Designing a minibinder against a DUF2384 domain-containing protein

The binder covered a surface made of helices, neighbouring loops and the C-terminal tail of the target, a DUF2384 domain-containing protein from Acidobacteriota. Aromatic and aliphatic side chains lay there among scattered charges.

Target sequence, possibly one domain of the protein: MAATPQGPSVPPPTLAEIRAGLPASFLDRLKDTLDVTETQLARVVGIPRQTLVRRRLRGVLRRDEGDRAARVARVFNMALSYFDGNREHALDWLKHPNPALAGETPLRRADTATGAEDVIDLIGRLEHGIPT

Starting binder, 85 residues: MSDEFLRKGFGPYLAKIDEIPKWELEHFFRKWFEALSGLSEEERNRAMKRLLDILLEYVKKSGDPKRAKEYAEFLEELRRKFGIR

Backbone model:
């Protein structure tokens, strides 16, 4: 029987946690949740690979790095919500080229603030734009 | 329901509907079906028929006749699966 894995959301960090220095272990959780390589993680959060090594040793992220990581987590959580908690479907969607994003994957698009807003807007329309 | 509302809100998403995986398109269809659960059965059926007509319109605009036929057949499968008359 084929498994359709159900995964938990990534608990969103508070603004205060980001300002104080988000634990670098948040990146480990994010990497596992997104099922991505270290190279893919580095690209989407905008933290060079060698800097990731240093951040893990230090134990905390810079404020801007934590903000970017939190943004990626938000995108995942919104996709997860749209797909009713189905992690496999959320990840497939995040990793599949999307015509509404000019053929870019949502995960790739989310590597900038503007791109992440595009993805968030698309998910919002899909989930909340249906007339009731 | 206004056709303009659906096209304006979802047109960019549906513009290349034949590039949307069938499982994802079915999910989109199911979200509509569930969102309209507050309507009478007759009203929901009419609304879902209108959605199917619009989706088929986008399918017919696809540049690949084979994919258009494939997706038109898939929409008919959705109609039957959800009991839309």
């Amino acid at each position: 029987m084929a498994a359709t894995p159900q995964g938990p959301s990534v608990p969103p960090p508070t603004l205060a946690e980001i300002r104080a220095g988000l634990p670098a272990s948040f990146l480990d959780r994010l990497k596992d949740t997104l099922d991505v390589t270290e190279t893919q993680l580095a690209r989407v959060v905008g933290i060079p690979r060698q800097t990731l090594v240093r951040r893990r040793l230090r134990g905390v992220l810079r404020r801007d790095e934590g903000d970017r990581a939190a943004r990626v987590a938000r995108v995942f959580n919104m996709a997860l919500s749209y797909f009713d908690g189905n992690r496999e479907h959320a990840l497939d969607w995040l990793k599949h080229p999307n015509p509404a994003l000019a053929g870019e994957t949502p995960l790739r698009r989310a590597d900038t603030a503007t791109g992440a807003e595009d993805v968030i807007d698309l998910i919002g329309r899909l989930e909340h734009g249906i007339p009731t | 329901m206004s056709d303009e509302f659906l096209r304006k809100g979802f047109g960019p998403y549906l513009a290349k509907i034949d590039e949307i995986p069938k499982w994802e398109l079915e999910h989109f269809f199911r979200k509509w079906f569930e969102a309209l659960s507050g309507l009478s059965e007759e009203e929901r059926n009419r609304a879902m028929k209108r959605l199917l007509d619009i989706l088929l319109e986008y399918v017919k605009k696809s540049g690949d006749p084979k994919r258009a036929k494939e997706y038109a057949e898939f929409l008919e499968e959705l109609r039957r699966k959800f009991g839309i008359r």

The binder's first helix lay against target Arg125, Leu126, Gly129 and Pro131, and the following loop passed target His96 and Pro99. Its second helix covered target Tyr82, Phe83 and Trp93, ran beside Asp84, and reached Ile130 in the tail.

Every verdict on binding here came from a computed assessment of a modelled structure, with nothing measured. In each round, a script changed the incumbent, the best design so far, and the changes were carried forward only if the variant came out ahead.

Round 1. Phe10Tyr added a hydroxyl to a first-helix ring that rested on target Arg125, Leu126 and Gly129. The variant came out behind in the prediction. The tyrosine hydrogen-bonded to the Arg125 backbone but no longer lay against Gly129. In this setting, the bond may not have repaid the cost of taking a hydroxyl out of water.

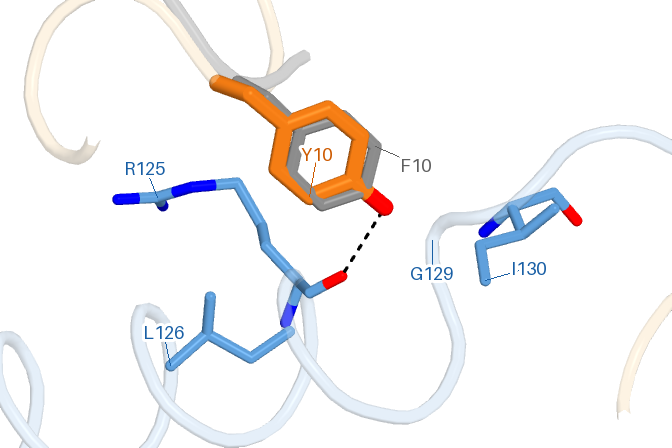
Phe10Tyr is shown beside target Arg125, Leu126, Gly129 and Ile130, with the old side chain gray, the new one orange and target residues blue. Dashes in these pictures mark polar contacts in a single prediction; only those that persist from model to model count as bonds in the text.

Round 2. Pro12Asp replaced a first-helix proline that only grazed target Pro99 and Ala100. The change was predicted to strengthen binding and entered the incumbent. Asp12 sat against Ala100 and formed a salt bridge with target Arg125, which also gained a hydrogen bond to the backbone of binder Gly9. Pairing the charges probably helped hold that arginine in place.

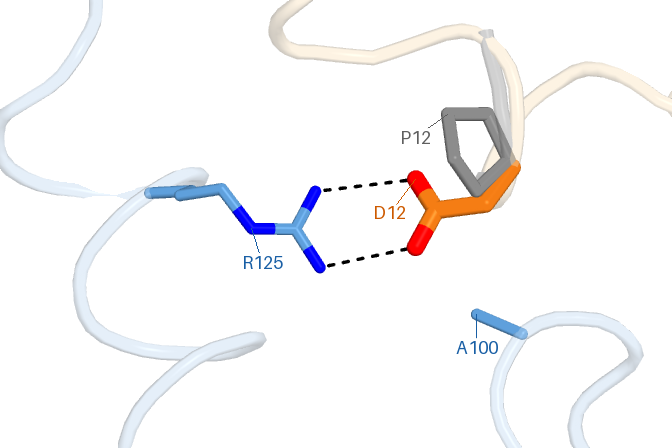
Pro12Asp is shown with target Ala100 and Arg125.

Round 3. Glu19Asp/Leu36Val shortened two binder side chains. Glu19, in the loop, hydrogen-bonded through its backbone to target His96, while Leu36, in the second helix, brushed target Pro131. The result was expected to be a weaker binder. Both contacts persisted, leaving the decline unexplained.

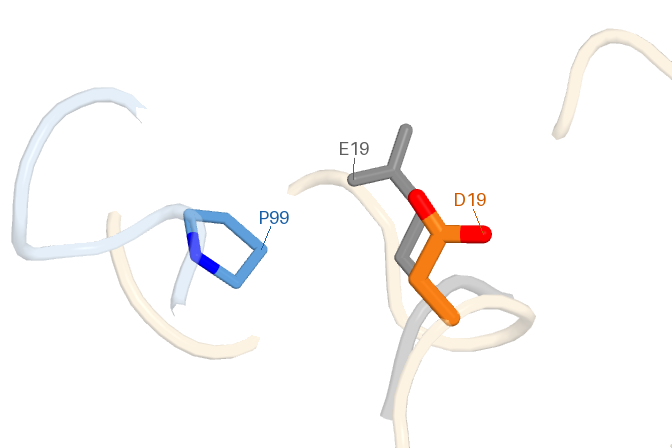
Glu19Asp is shown near target Pro99.

Round 4. Phe10Ile/Phe28Tyr altered two binder rings that met target Leu126, with Phe10 also touching Arg125. Predicted binding was essentially unchanged, so the incumbent stayed. Ile10 kept both partners, and Tyr28, in the second helix, added target Ile130, which binder Ala35 lost. Other contacts shifted too, but position 10 apparently could manage without an aromatic ring.

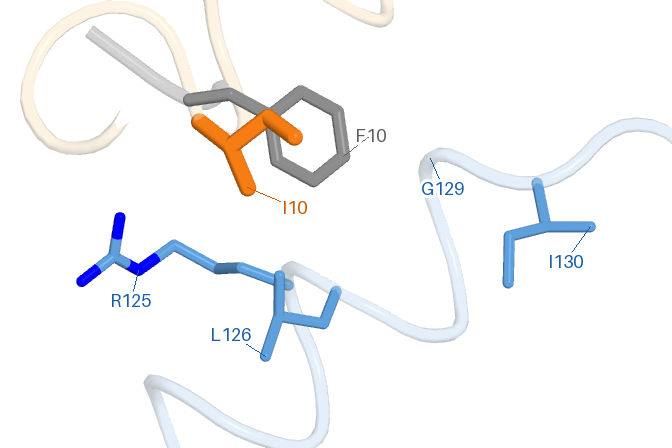
Phe10Ile is shown with target Arg125, Leu126, Gly129 and Ile130.

Round 5. Arg30Lys exchanged positive residues at a second-helix position with no lasting target contact. It was predicted to be tolerated, without benefit. Lys30 formed a salt bridge with target Asp84, but such a pair may gain little when water competes for both charges.

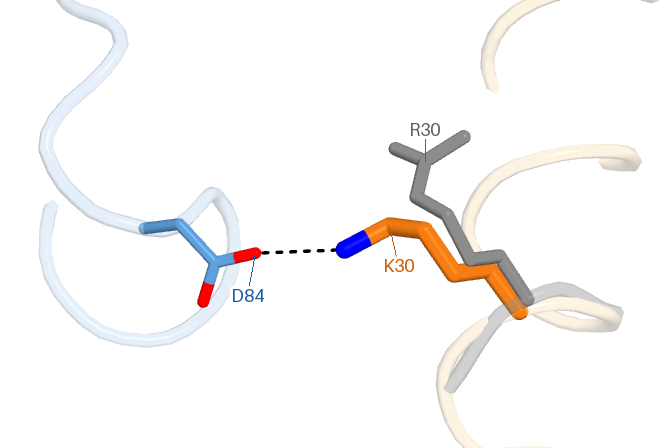
Arg30Lys is shown with target Asp84.

Round 6. Phe10Tyr returned, now in a binder carrying Asp12, where Phe10 lay against target Arg125 and Leu126. The prediction put it level with the incumbent. Tyr10 kept that packing and hydrogen-bonded to the backbones of target Arg125 and Gly129. A better-satisfied hydroxyl might explain why the penalty of round 1 disappeared.

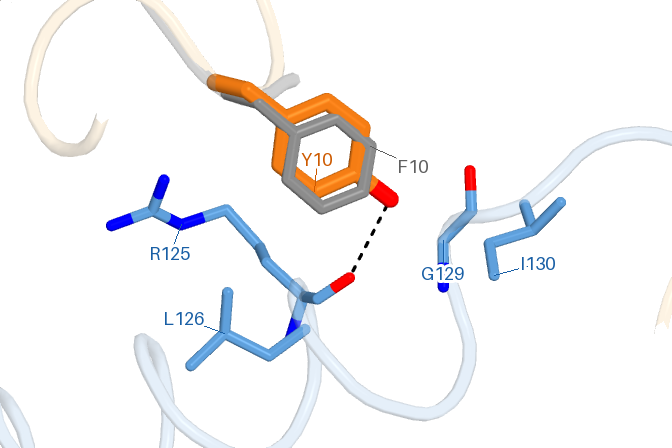
Phe10Tyr is shown among target Arg125, Leu126, Gly129 and Ile130.

Round 7. Lys16Phe/Phe28Leu changed a loop lysine resting on target Pro99 and the second-helix ring on target Leu126. Together they were predicted to weaken binding. Phe16 stayed on Pro99, but Leu28 met target Tyr82 instead of Leu126, and binder Phe10 lost its hold on target Arg125 and Leu126. Poorer cover of Leu126 may have outweighed new contacts elsewhere, although neither change was tested alone.

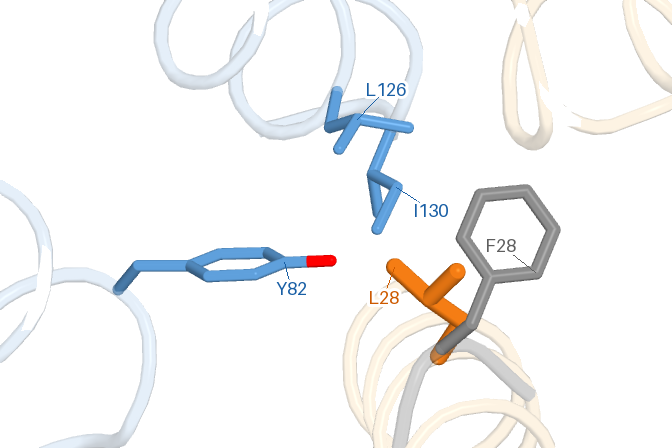
Phe28Leu is shown with target Tyr82, Leu126 and Ile130.

Round 8. His27Lys replaced a second-helix histidine that nestled against target Tyr82 and Phe83 and hydrogen-bonded to the Tyr82 backbone. This variant came out far behind in the prediction. Lys27 kept those contacts and added a salt bridge to target Asp84. However, binder Lys31 lost its bonds to Asp84 and the Tyr82 backbone, pairing with target Glu127 instead. The new lysine seemingly displaced its neighbour, and a flexible chain may have fitted the aromatic patch less well than a flat ring.

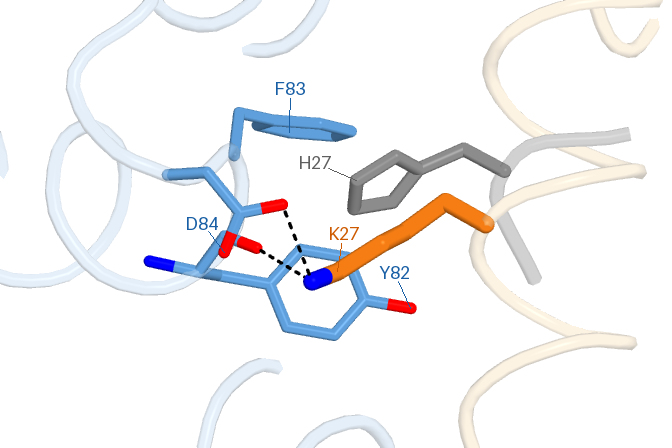
His27Lys is shown with target Tyr82, Phe83 and Asp84.

Round 9. Phe10Val/Phe28Trp shrank one of the binder side chains on target Leu126 and enlarged another. The pair came out neither ahead nor behind in the prediction. Both new residues touched Leu126, although Val10 gave up target Arg125. As in round 4, keeping Leu126 covered seemed to matter more than the exact side chains used.

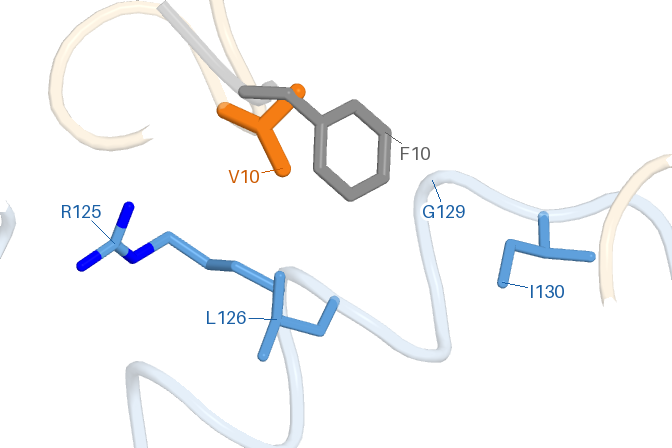
Phe10Val is shown with target Arg125, Leu126, Gly129 and Ile130.

Round 10. Glu24Met/His27Asn altered two second-helix residues. Glu24 touched target Phe83 and Trp93 and hydrogen-bonded to the latter, while His27 engaged target Tyr82 and Phe83. The combination was predicted to be severely damaging. Met24 lay against target Trp93 and His96 without the hydrogen bond, Asn27 retained only Phe83, and the binder's first helix lost bonds to target Arg125. These lost polar contacts probably contributed, though the blame could not be divided between the changes.

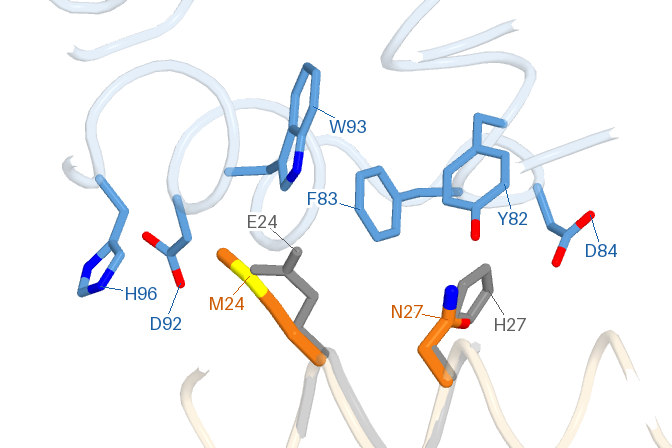
Glu24Met/His27Asn is shown with target Tyr82, Phe83, Trp93 and His96.

Round 11. Trp23Phe reduced a second-helix ring system lying across target Phe83, His89 and Asp92. The prediction placed it behind the incumbent. Phe23 kept all those neighbours and even reached target Trp93, so the contacts alone gave no explanation. Tryptophan's broader face may simply have covered the patch more fully.

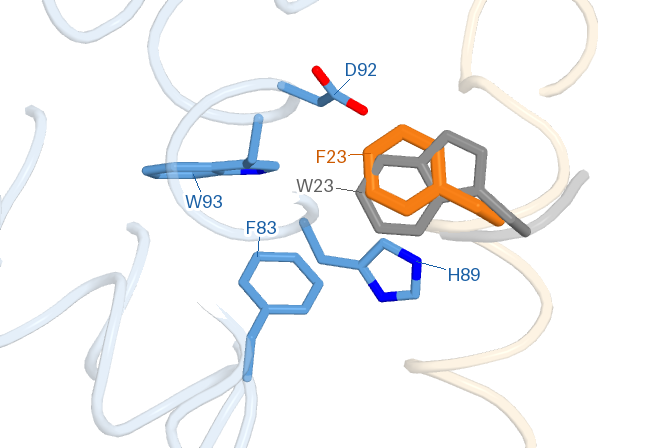
Trp23Phe is shown with target Phe83, His89, Asp92 and Trp93.

Round 12. Asp12Arg/Leu36Met reversed the charge of the binder residue touching target Ala100 and Arg125, and replaced the leucine skimming target Pro131. Weaker binding was predicted. Met36 settled against Pro131, but Arg12 lost Ala100 and put a positive charge beside Arg125. Turning attraction into repulsion was the likelier cause, though it was not isolated.

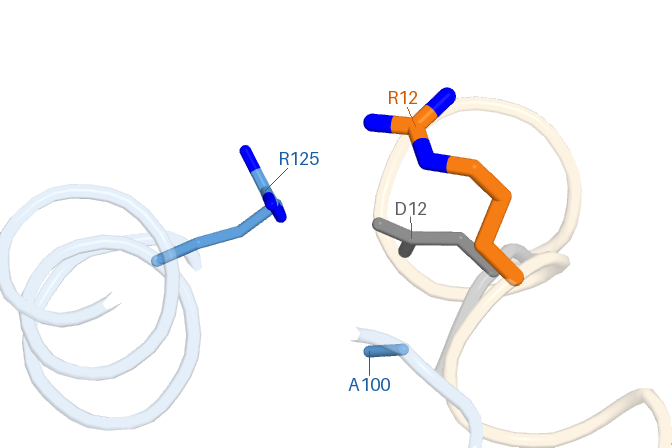
Asp12Arg is shown with target Ala100 and Arg125.

Round 13. Asp12Ser/Lys16Glu changed the same salt-bridging aspartate and the loop lysine on target Pro99. The variant was expected to be a much weaker binder. Ser12 hardly reached the target, and target Arg125 lost both the salt bridge and its bond to binder Gly9, while Glu16 stayed on Pro99. This again suggested that Arg125 needed an acidic partner, though the charge reversal at position 16 could also have mattered.

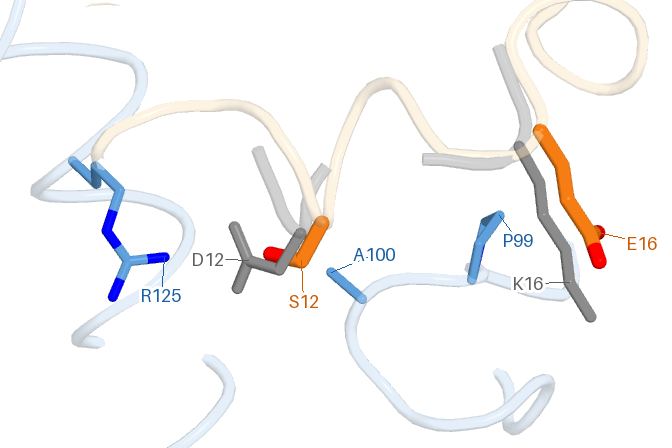
Asp12Ser/Lys16Glu is shown with target Pro99, Ala100 and Arg125.

Round 14. Phe5Arg put a charged side chain in place of a first-helix ring resting on target Pro131. The change was predicted to be neutral. Arg5 found no stable partner on the target, which suggested that the original contact had contributed little.

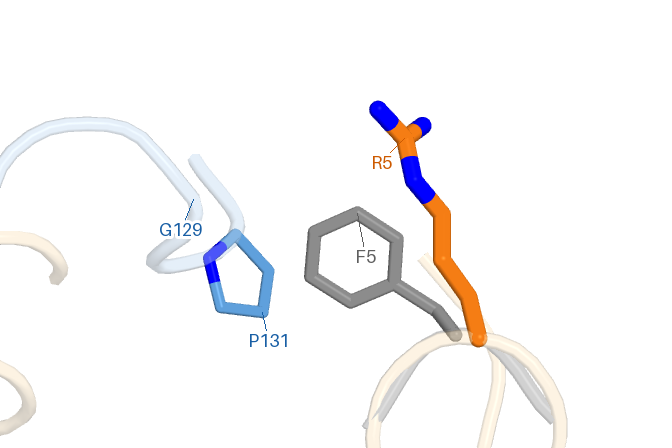
Phe5Arg is shown with target Gly129 and Pro131.

Round 15. Pro21Arg/Leu36Lys replaced a loop proline on target His96 and the leucine at the edge of target Pro131. Predicted binding stayed about the same. Arg21 kept His96 and formed a salt bridge with target Asp92, while Lys36 hydrogen-bonded to the Pro131 backbone. The cost of ordering long, flexible side chains may have cancelled these gains.

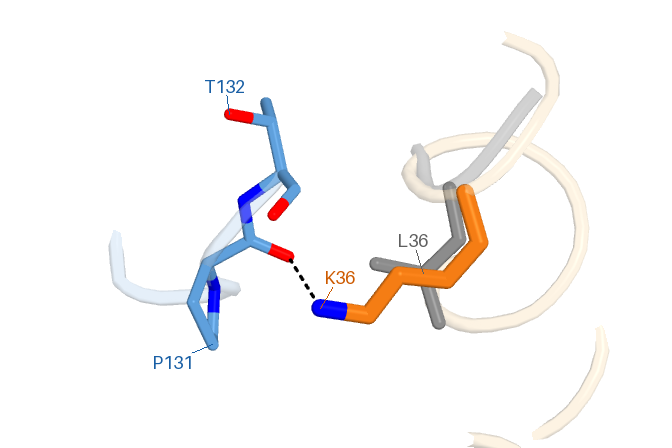
Leu36Lys is shown with target Pro131 and Thr132.

Round 16. Glu24Asp shortened the second-helix acid that touched target Phe83 and Trp93 and hydrogen-bonded to the tryptophan. It was predicted to weaken binding. Asp24 scarcely reached either ring and made no such bond, although binder Trp23 now met Trp93. With the charge unchanged, the lost reach was the probable cause.

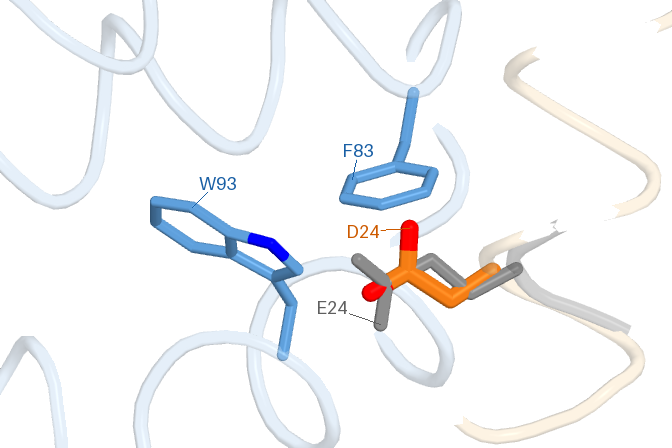
Glu24Asp is shown with target Phe83 and Trp93.

Round 17. Gly9Arg/Ala15Ser changed two first-helix residues, a glycine whose backbone bonded to target Arg125 and an alanine with no persistent target contact. The pair was predicted to be advantageous and was carried forward. Arg9 kept the backbone bond, lay along target Arg125 and Gly129, and hydrogen-bonded to the Gly129 backbone, whereas Ser15 only brushed target Pro99. The arginine's added reach offered a plausible reason, but neither change was tried separately.

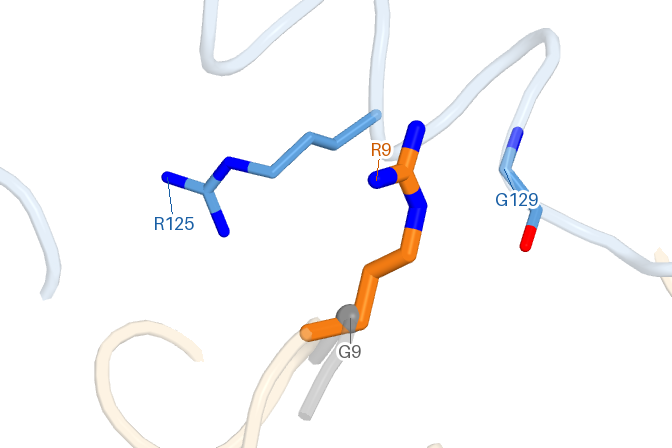
Gly9Arg is shown with target Arg125 and Gly129.

Round 18. Phe82Tyr added a hydroxyl to a ring in the binder's fourth helix that had no regular contact with the target. The variant came out level in the prediction. The tyrosine found no partner either, presumably lying too far from the interface to matter.

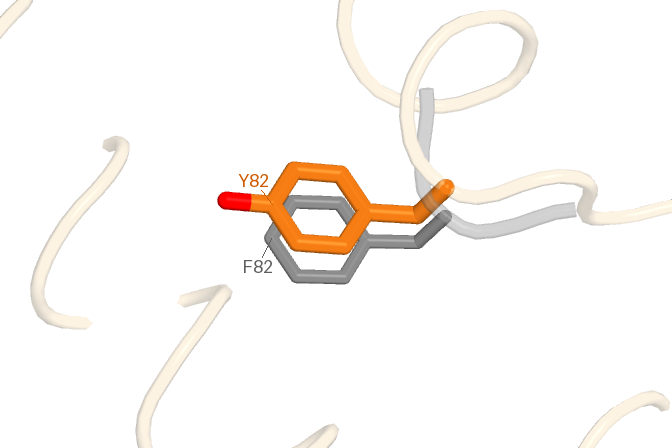
Binder Phe82Tyr is shown, with no target residue near enough to be drawn.

Round 19. Phe5Tyr modified the first-helix ring on target Pro131. Binding was expected to stay much the same, and the incumbent remained. Tyr5 kept Pro131 and added a hydrogen bond to the backbone of target Gly129. Together with round 14, this suggested that position 5 had little influence.

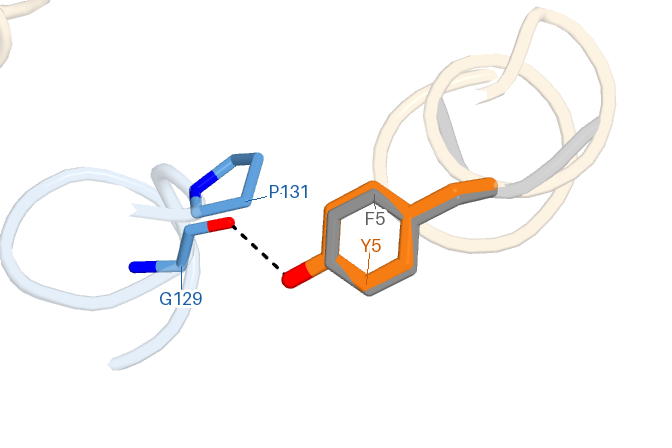
Phe5Tyr is shown with target Gly129 and Pro131.

The best design overall carried Gly9Arg/Pro12Asp/Ala15Ser. It came out far ahead of the start in the prediction, with a confidently modelled interface.

Final binder: MSDEFLRKRFGDYLSKIDEIPKWELEHFFRKWFEALSGLSEEERNRAMKRLLDILLEYVKKSGDPKRAKEYAEFLEELRRKFGIR

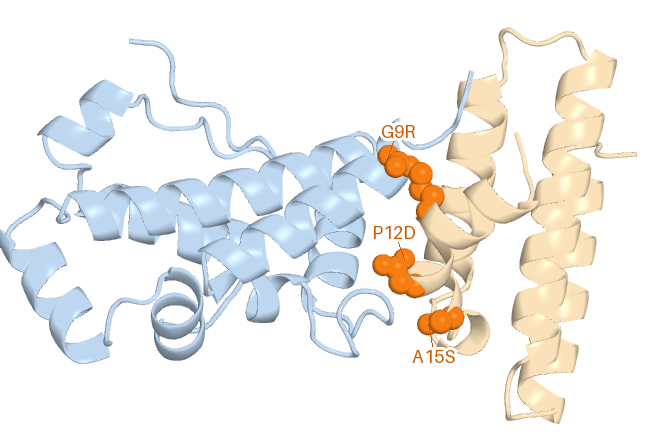
The whole final complex is shown with the target pale blue, the binder pale orange and the side chains that differ from the start as orange spheres.

Against this target, the predictions favored a binder that held two patches. Around target Arg125 and Leu126, they favored aspartate at binder position 12 to pair with the arginine, and Arg9, tested only alongside Ser15, to reach target Gly129. Leu126 was best kept covered by a hydrophobic side chain at binder position 10 and an aromatic one at 28. On the aromatic patch of target Tyr82, Phe83 and Trp93, they favored the binder's broad Trp23, a Glu24 long enough to bond to Trp93, and the ring of His27, with Lys31 left free to pair with target Asp84.

The predictions argued against shrinking binder positions 23 or 24 and against replacing His27. On the evidence of paired changes, they also discouraged arginine or serine at 12 and leucine at 28. Extra salt bridges or hydrogen bonds from binder positions 5, 21, 30 and 36 brought no predicted gain.